The target was a protein-tyrosine-phosphatase from Streptomycetaceae: MSSRRRRVLVICKGNHCRSPIAALVIAEQSGSTLDVRSAGLRNWHVGKPAHPLMIEAAAALGYDLTHHRGQILDEGLLAWADDLIAVDEETAQAVQYLAGPNRPVHTLAPGIADPWGGGPDDFTNTILEIQRTVALLHEA

The starting binder was a nanobody (VHH): QLQLVESGGGLVQAGGSMRLSCAASRNDDINAMGWHRQAPGKQRELVAKIFSGVPYYADSVKGRFTISRDNTKNTVYLQMNSLKVEDTAVYYCAAYDQDRVKVYWGQGTQVTVSS

This is the structural model for those sequences.
Amino acid sequence: MSSRRRRVLVICKGNHCRSPIAALVIAEQSGSTLDVRSAGLRNWHVGKPAHPLMIEAAAALGYDLTHHRGQILDEGLLAWADDLIAVDEETAQAVQYLAGPNRPVHTLAPGIADPWGGGPDDFTNTILEIQRTVALLHEA
Amino acid sequence: QLQLVESGGGLVQAGGSMRLSCAASRNDDINAMGWHRQAPGKQRELVAKIFSGVPYYADSVKGRFTISRDNTKNTVYLQMNSLKVEDTAVYYCAAYDQDRVKVYWGQGTQVTVSS
């Protein structure tokens, strides 16, 4: 019970671009000591792979997103998680509502911009921003 | 946009019962609905919600309150039994629109429990 890995759930809007890669970054920087999953707030990408440009950008930076399939935040995932991490403030507000007032919700400050609709450089920059923000979170 | 209209509040004696209703102007993409309350001088707190079809209750109301949702009427209900003076508050309906990633709030309805 007390020896199991701590469970982290990372949430973004779609579980398509930001939270899938954020989960891999968090797991990597923890030295694989955390059990990390991701979820979205919208059902648009449930069961679908991550964005093709994110898969490409992630591969270039050493992350394998090819097995990701989108999932929506539900009560099962909330119950599974020890920690809730939102990629931006808008997401954090929705997660706080859904999780209830007694669950801490941490935001990747100042918020990770959504690369949706951008080009390959936007997706690369999103990963780099996530890497930097997650590193700062661990140092606190 | 989404409009929420609460009804059913008022004055009740301790030990009594009351049912609150909240009608939503639409039901599309609304995957969570619930009730919050704010007592004088206190922060707004979650009372009960239905998220993904699963009800949740604050510890202070478990066993006394029941939340239910009728999707055919776009309405969520809060049945409040065994009411206590400390249940006195303004009760707010809230709904989460997963498409817009936004929480909407009703205007509130006063519940007053007298000893």
């Amino acid at each position: 019970m007390s020896s199991r890995r701590r469970r982290v759930l990372v949430i973004c809007k779609g579980n398509h671009c930001r939270s899938p890669i954020a989960a891999l970054v968090i797991a990597e920087q923890s030295g694989s000591t955390l059990d990390v999953r991701s979820a979205g707030l919208r059902n648009w990408h449930v069961g679908k792979p991550a964005h093709p440009l994110m898969i490409e950008a992630a591969a270039a930076l050493g992350y394998d997103l090819t097995h990701h399939r989108g999932q929506i935040l539900d009560e099962g995932l909330l119950a599974w998680a020890d920690d809730l991490i939102a990629v931006d403030e808008e997401t954090a507000q929705a997660v706080q509502y859904l999780a209830g007032p007694n669950r801490p919700v941490h935001t990747l400050a100042p918020g990770i911009a959504d690369p949706w609709g951008g080009g390959p450089d936007d997706f690369t920059n999103t990963i780099l921003e996530i890497q930097r923000t997650v590193a700062l979170l661990h140092e606190a | 946009q989404l409009q929420l209209v609460e009804s059913g509040g008022g004055l009740v004696q301790a030990g009594g019962s009351m049912r609150l209703s909240c009608a939503a102007s639409r039901n599309d993409d609304i995957n969570a609905m619930g009730w919050h309350r704010q007592a004088p001088g206190k922060q707004r707190e979650l009372v009960a919600k239905i998220f993904s079809g699963v009800p949740y209750y604050a510890d202070s109301v478990k066993g006394r309150f029941t939340i239910s949702r009728d999707n055919t009427k776009n309405t969520v209900y809060l049945q409040m039994n065994s009411l206590k003076v400390e249940d006195t508050a303004v009760y707010y309906c809230a709904a989460y629109d997963q498409d817009r990633v936004k929480v909407y709030w009703g205007q509130g309805t006063q519940v007053t429990v007298s000893s």

Residues are numbered sequentially along each chain, not by an antibody scheme. Every structure and outcome here was computed, and none was measured.

The site combined helices and loops. On the target, L73, L78, A94, Y97 and L98 offered a largely hydrophobic surface beside the acidic D74 and E75, which the binder met mainly through CDR2 and CDR3. CDR3 also reached the target's loop residues K13 and L41 to W44. Each variant was compared with the baseline, the best design up to that point.

## Variant 1: F51L

Binder F51, in CDR2, lay against target L73, D74, E75, L78 and L98. With leucine there, predicted binding was reduced. The variant had no reliable pose, but a smaller side chain plausibly covered less of this patch.

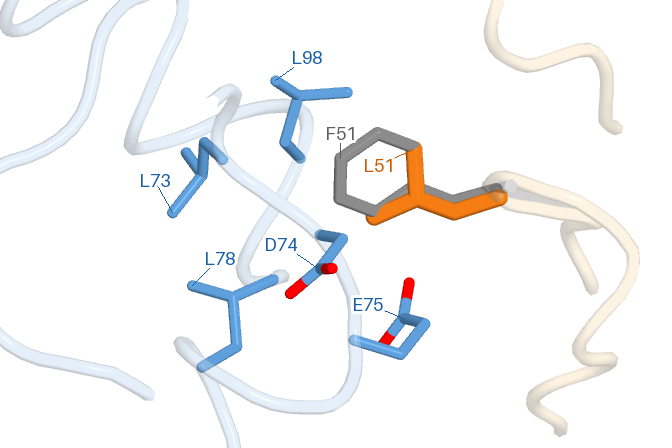
F51L beside target L73, D74, E75, L78 and L98, with the old side chain in gray, the new one in orange and target residues in blue. The close-ups each come from a single predicted structure, whose polar contacts are dashed; the description keeps to bonds found in a majority of the models.

## Variant 2: D99E

Binder D99, in CDR3, made a backbone hydrogen bond to target R42 and also hydrogen-bonded to W44. Glutamate was predicted to be neutral and was not adopted. It kept these bonds and added packing against W44, suggesting that the extra methylene was tolerated but offered little.

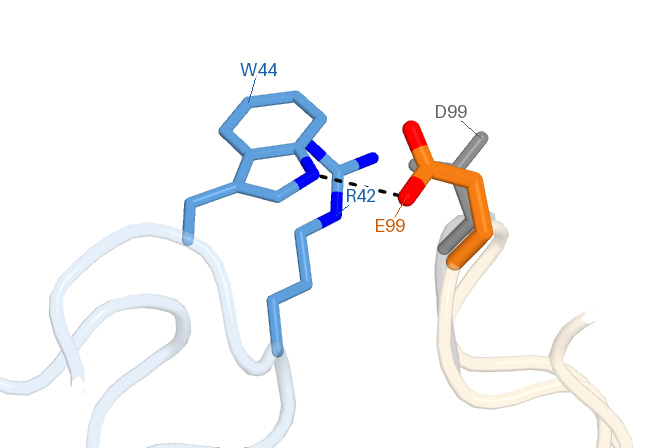
D99E with target R42 and W44.

## Variant 3: Y96I

Binder Y96, in CDR3, rested on target A94, Y97 and L98. Isoleucine came out behind in the prediction. No dependable placement emerged, although a short, branched side chain may have been a poor substitute for a broad ring against this helix.

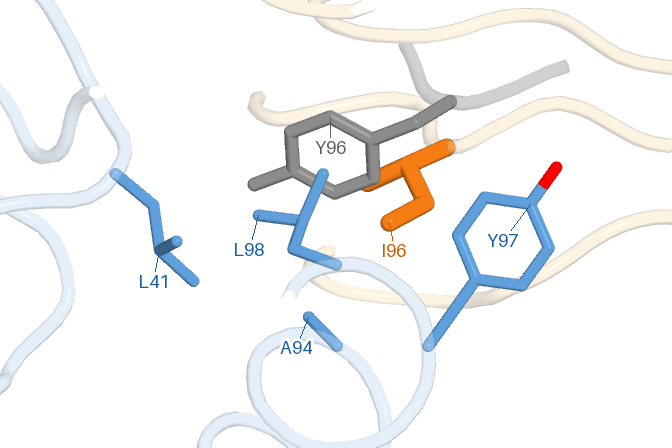
Y96I with target L41, A94, Y97 and L98.

## Variant 4: F51Y + A94V

Binder F51 covered the patch around target L78, while the binder's own A94 touched target Y97. Enlarging both gave a large predicted loss. The pose was uncertain, and crowding by the new hydroxyl, the valine or both could have been responsible.

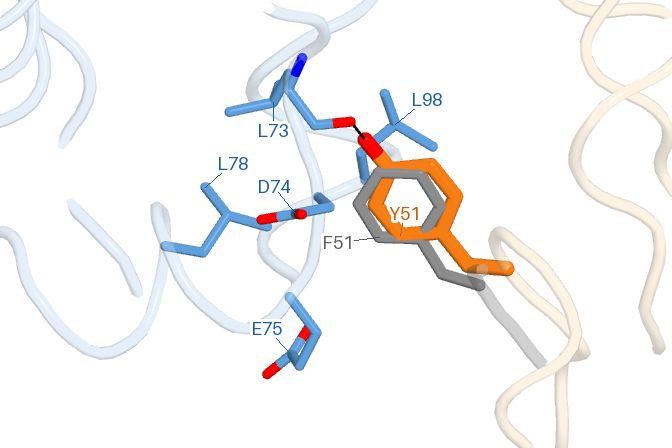
F51Y with target L73, D74, E75, L78 and L98.

## Variant 5: S52R

Binder S52, in CDR2, only grazed target L73, D74 and E75. Arginine was predicted to be strongly deleterious. Its contacts could not be assigned, but its bulk may have outweighed any attraction to the nearby acids.

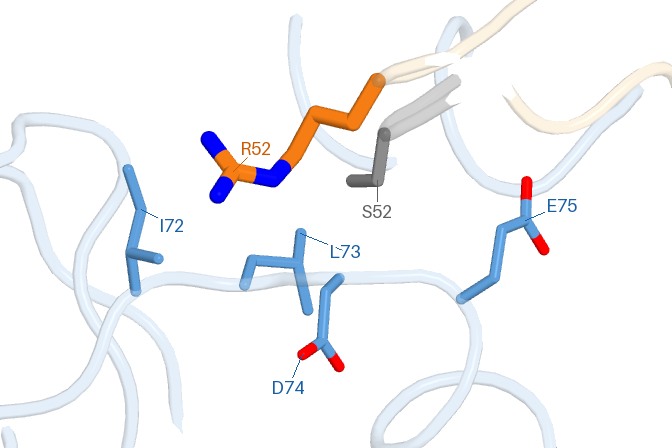
S52R with target I72, L73, D74 and E75.

## Variant 6: F51D

Aspartate replaced the binder ring that lay among target L73, D74, E75, L78 and L98. Predicted binding was greatly reduced, and the starting design remained the baseline. No convincing pose was found. A carboxylate would be expected to suit neither the leucines nor the neighbouring negative charges.

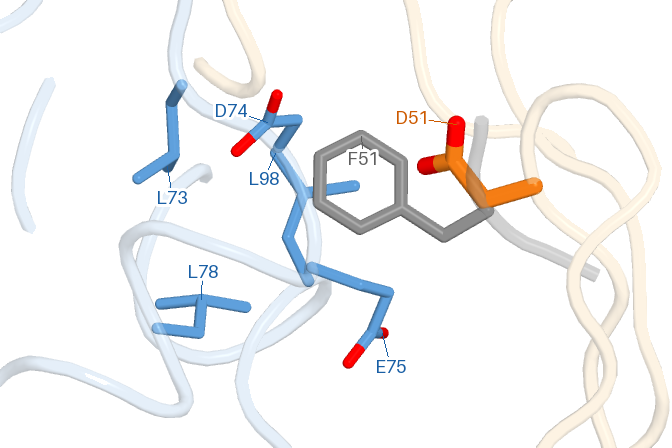
F51D, laid onto the earlier design's pose, with target L73, D74, E75, L78 and L98.

## Variant 7: S52T + Y56N

In CDR2, S52 brushed target L73 to E75, and Y56 had no consistent contact. The modelled interface improved, and this variant became the baseline. T52 packed against target D74 and hydrogen-bonded to the backbone of E75, while N56 lightly touched E75. Binder A94 lost its contact with target Y97. Threonine's methyl group may have helped orient its hydroxyl, but neither mutation was tested alone.

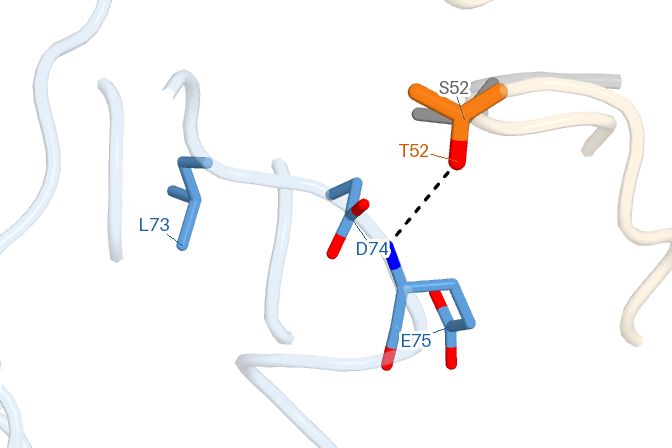
S52T with target L73, D74 and E75.

## Variant 8: V54F

Binder V54, in CDR2, leaned on target E75. Phenylalanine brought a predicted loss. It still touched E75, and packing appeared between binder K49 and target L98 and between binder A94 and target Y97. These contacts did not explain the result.

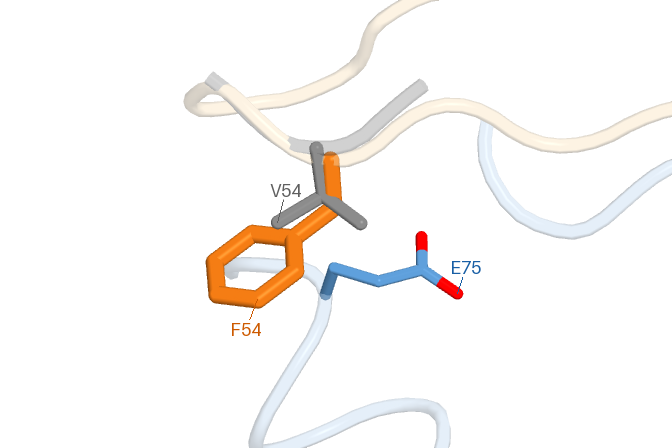
V54F with target E75.

## Variant 9: F51Y + V103K

Binder F51 sat on the target's leucine-rich patch, and V103, in CDR3, met target Y97. The pair came out far behind in the prediction, with no trustworthy pose. Both mutations put polar groups at hydrophobic contacts, a plausible cost. F51Y had now appeared in two large predicted losses, though never by itself.

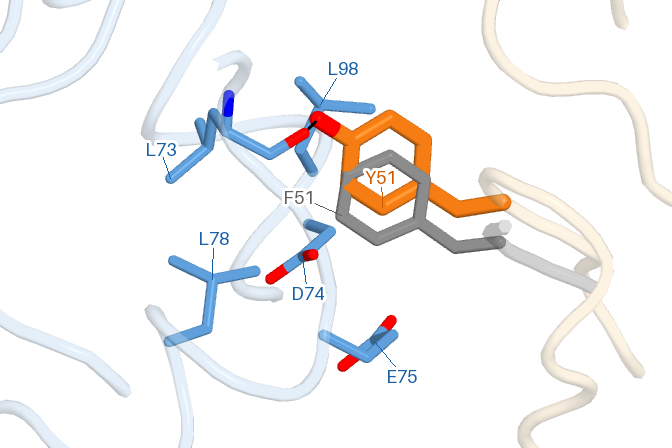
F51Y with target L73, D74, E75, L78 and L98.

## Variant 10: Y96M

Methionine replaced the binder tyrosine facing target A94, Y97 and L98. The modelled interface deteriorated sharply. The binder could not be placed reliably, and together with Y96I this suggested that hydrophobicity without a flat ring was insufficient here.

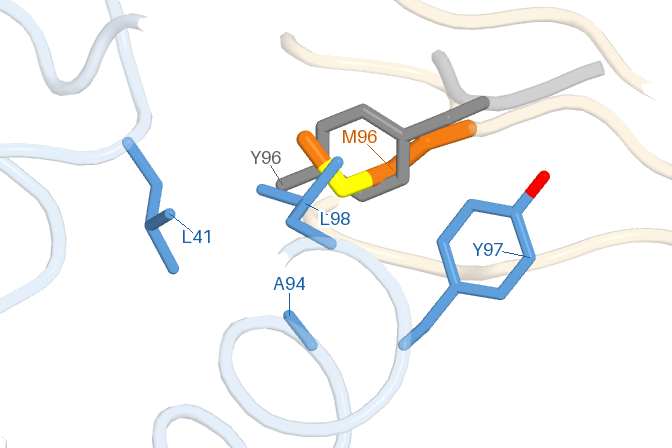
Y96M with target L41, A94, Y97 and L98.

## Variant 11: Y96F

This mutation removed only the hydroxyl from binder Y96, which contacted target A94, Y97 and L98. Predicted binding was improved, and F96 joined the baseline. It touched the same residues. The ring probably supplied the useful packing, while the hydroxyl may have been costly to remove from water.

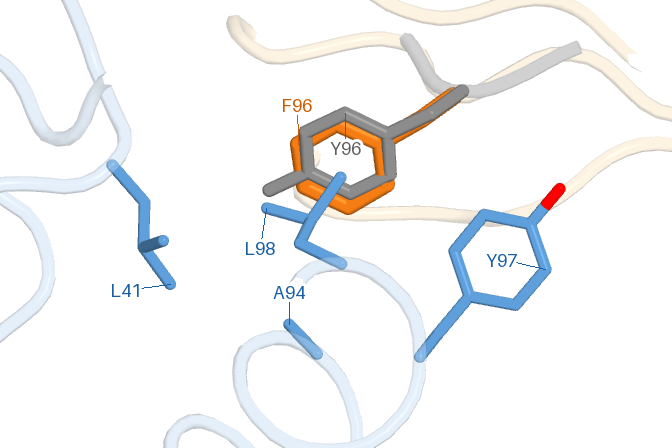
Y96F with target L41, A94, Y97 and L98.

## Variant 12: F51L

In the updated baseline, binder F51 still spanned target L73, D74, E75, L78 and L98. Leucine produced a large predicted loss. It reached only D74 and E75, and the baseline's hydrogen bonds from binder T52 and N56 to E75 disappeared, although binder W105 gained contact with target Y97. The phenyl ring was probably needed to reach the leucines and hold CDR2 in place.

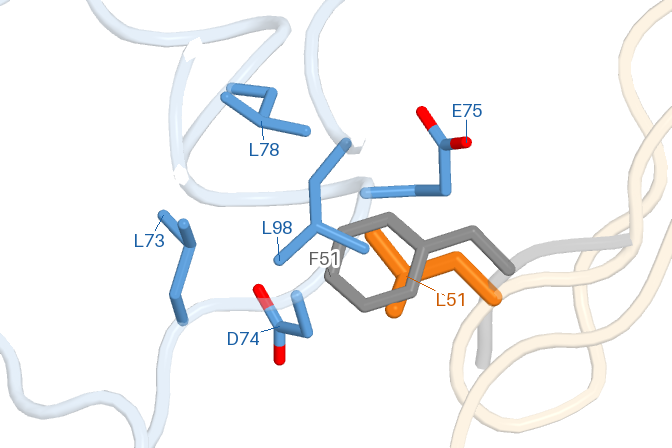
F51L with target L73, D74, E75, L78 and L98.

## Variant 13: Q98S

Binder Q98, in CDR3, made only glancing contact with target L41, R42, N43 and I72 in the baseline. Serine was predicted to be beneficial and was carried forward. It skimmed L41, R42 and I72, while binder D29 gained a hydrogen bond to target N43 and binder N56 lost its bond to target E75. The shorter side chain may have given D29 access to N43.

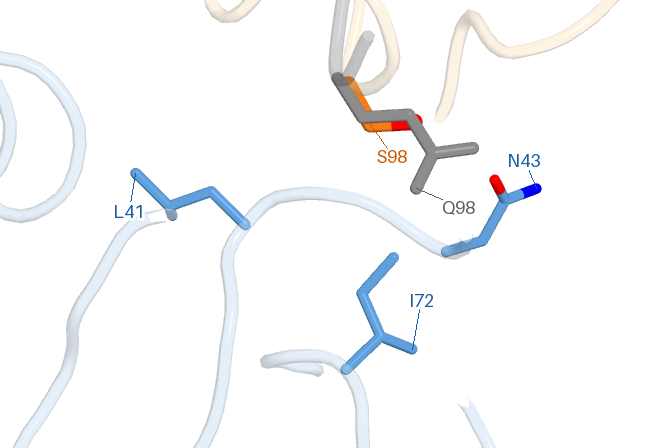
Q98S with target L41, N43 and I72.

## Variant 14: N56Y + D99E

Binder N56 lay just within reach of target E75, while D99 hydrogen-bonded to target R42 and W44 and rested against W44. Predicted binding was reduced. The restored Y56 grazed target N102 and E99 kept the aspartate's contacts, but the bond from binder D29 to target N43 was lost. The earlier neutrality of D99E pointed toward N56Y as the cause, though the baseline had since changed.

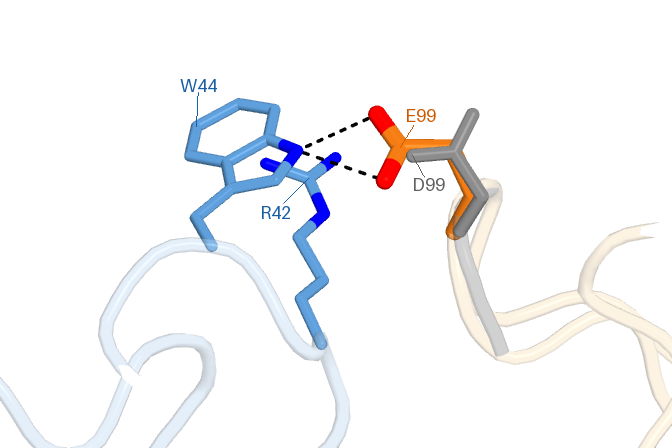
D99E with target R42 and W44.

## Variant 15: A32S

Binder A32, in CDR1, had marginal contact with target L98. Serine gave a predicted gain and was kept. It only brushed target Y97 and L98, but binder W105 gained packing against Y97, and binder K49 traded packing on L98 for the salt bridge to target E75 seen at the start. The benefit may therefore have been indirect, through a small shift in how the binder sat.

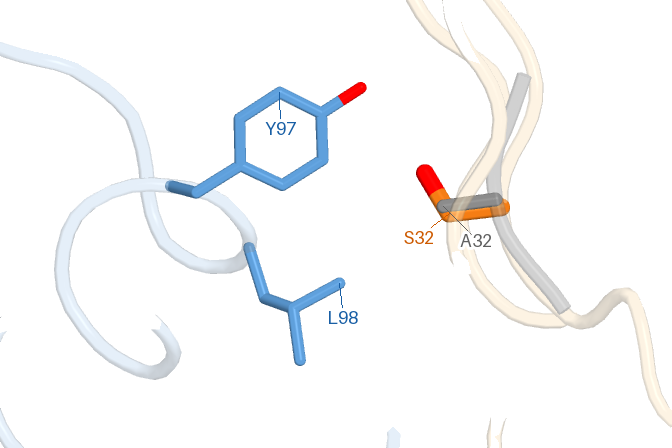
A32S with target Y97 and L98.

## What the predictions favored

The best design carried A32S + S52T + Y56N + Y96F + Q98S and came out far ahead of the start in the prediction, with a well-defined modelled interface.

Its sequence was: QLQLVESGGGLVQAGGSMRLSCAASRNDDINSMGWHRQAPGKQRELVAKIFTGVPNYADSVKGRFTISRDNTKNTVYLQMNSLKVEDTAVYYCAAFDSDRVKVYWGQGTQVTVSS

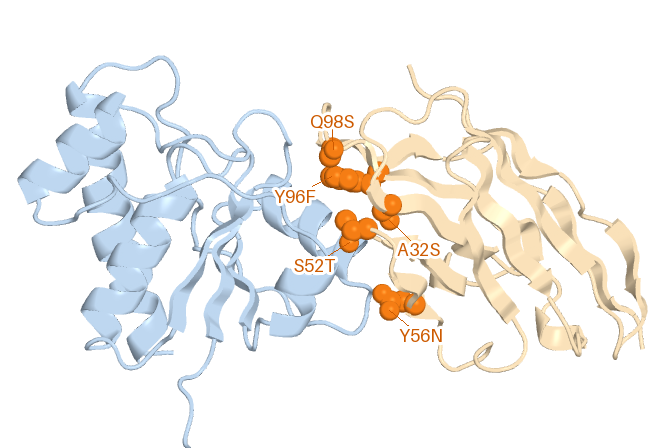
The final complex, with the target in pale blue, the binder in pale orange and side chains that differ from the start as orange spheres.

The predictions favored phenylalanine at two central binder positions: F51 across target L73, L78 and L98, and F96 against target A94, Y97 and L98. In the final model, binder H36, A94, V103 and W105 also surrounded target Y97.

At the target's acidic edge, the preferred design used compact T52 and V54 against D74 and E75, with N56 nearby and K49 supplying a salt bridge. At the target's loops, it placed hydrogen-bonding partners, D29 and S98 for N43 and D99 for R42 and W44, with binder V101 packed alongside. Small, polar serine was preferred to the original residues at binder positions 32 and 98.

The predictions argued against non-aromatic residues at binder positions 51 and 96, and against bulky replacements such as arginine at 52 or phenylalanine at 54. F51Y, A94V, V103K and N56Y also called for caution, although each was tested only alongside another mutation.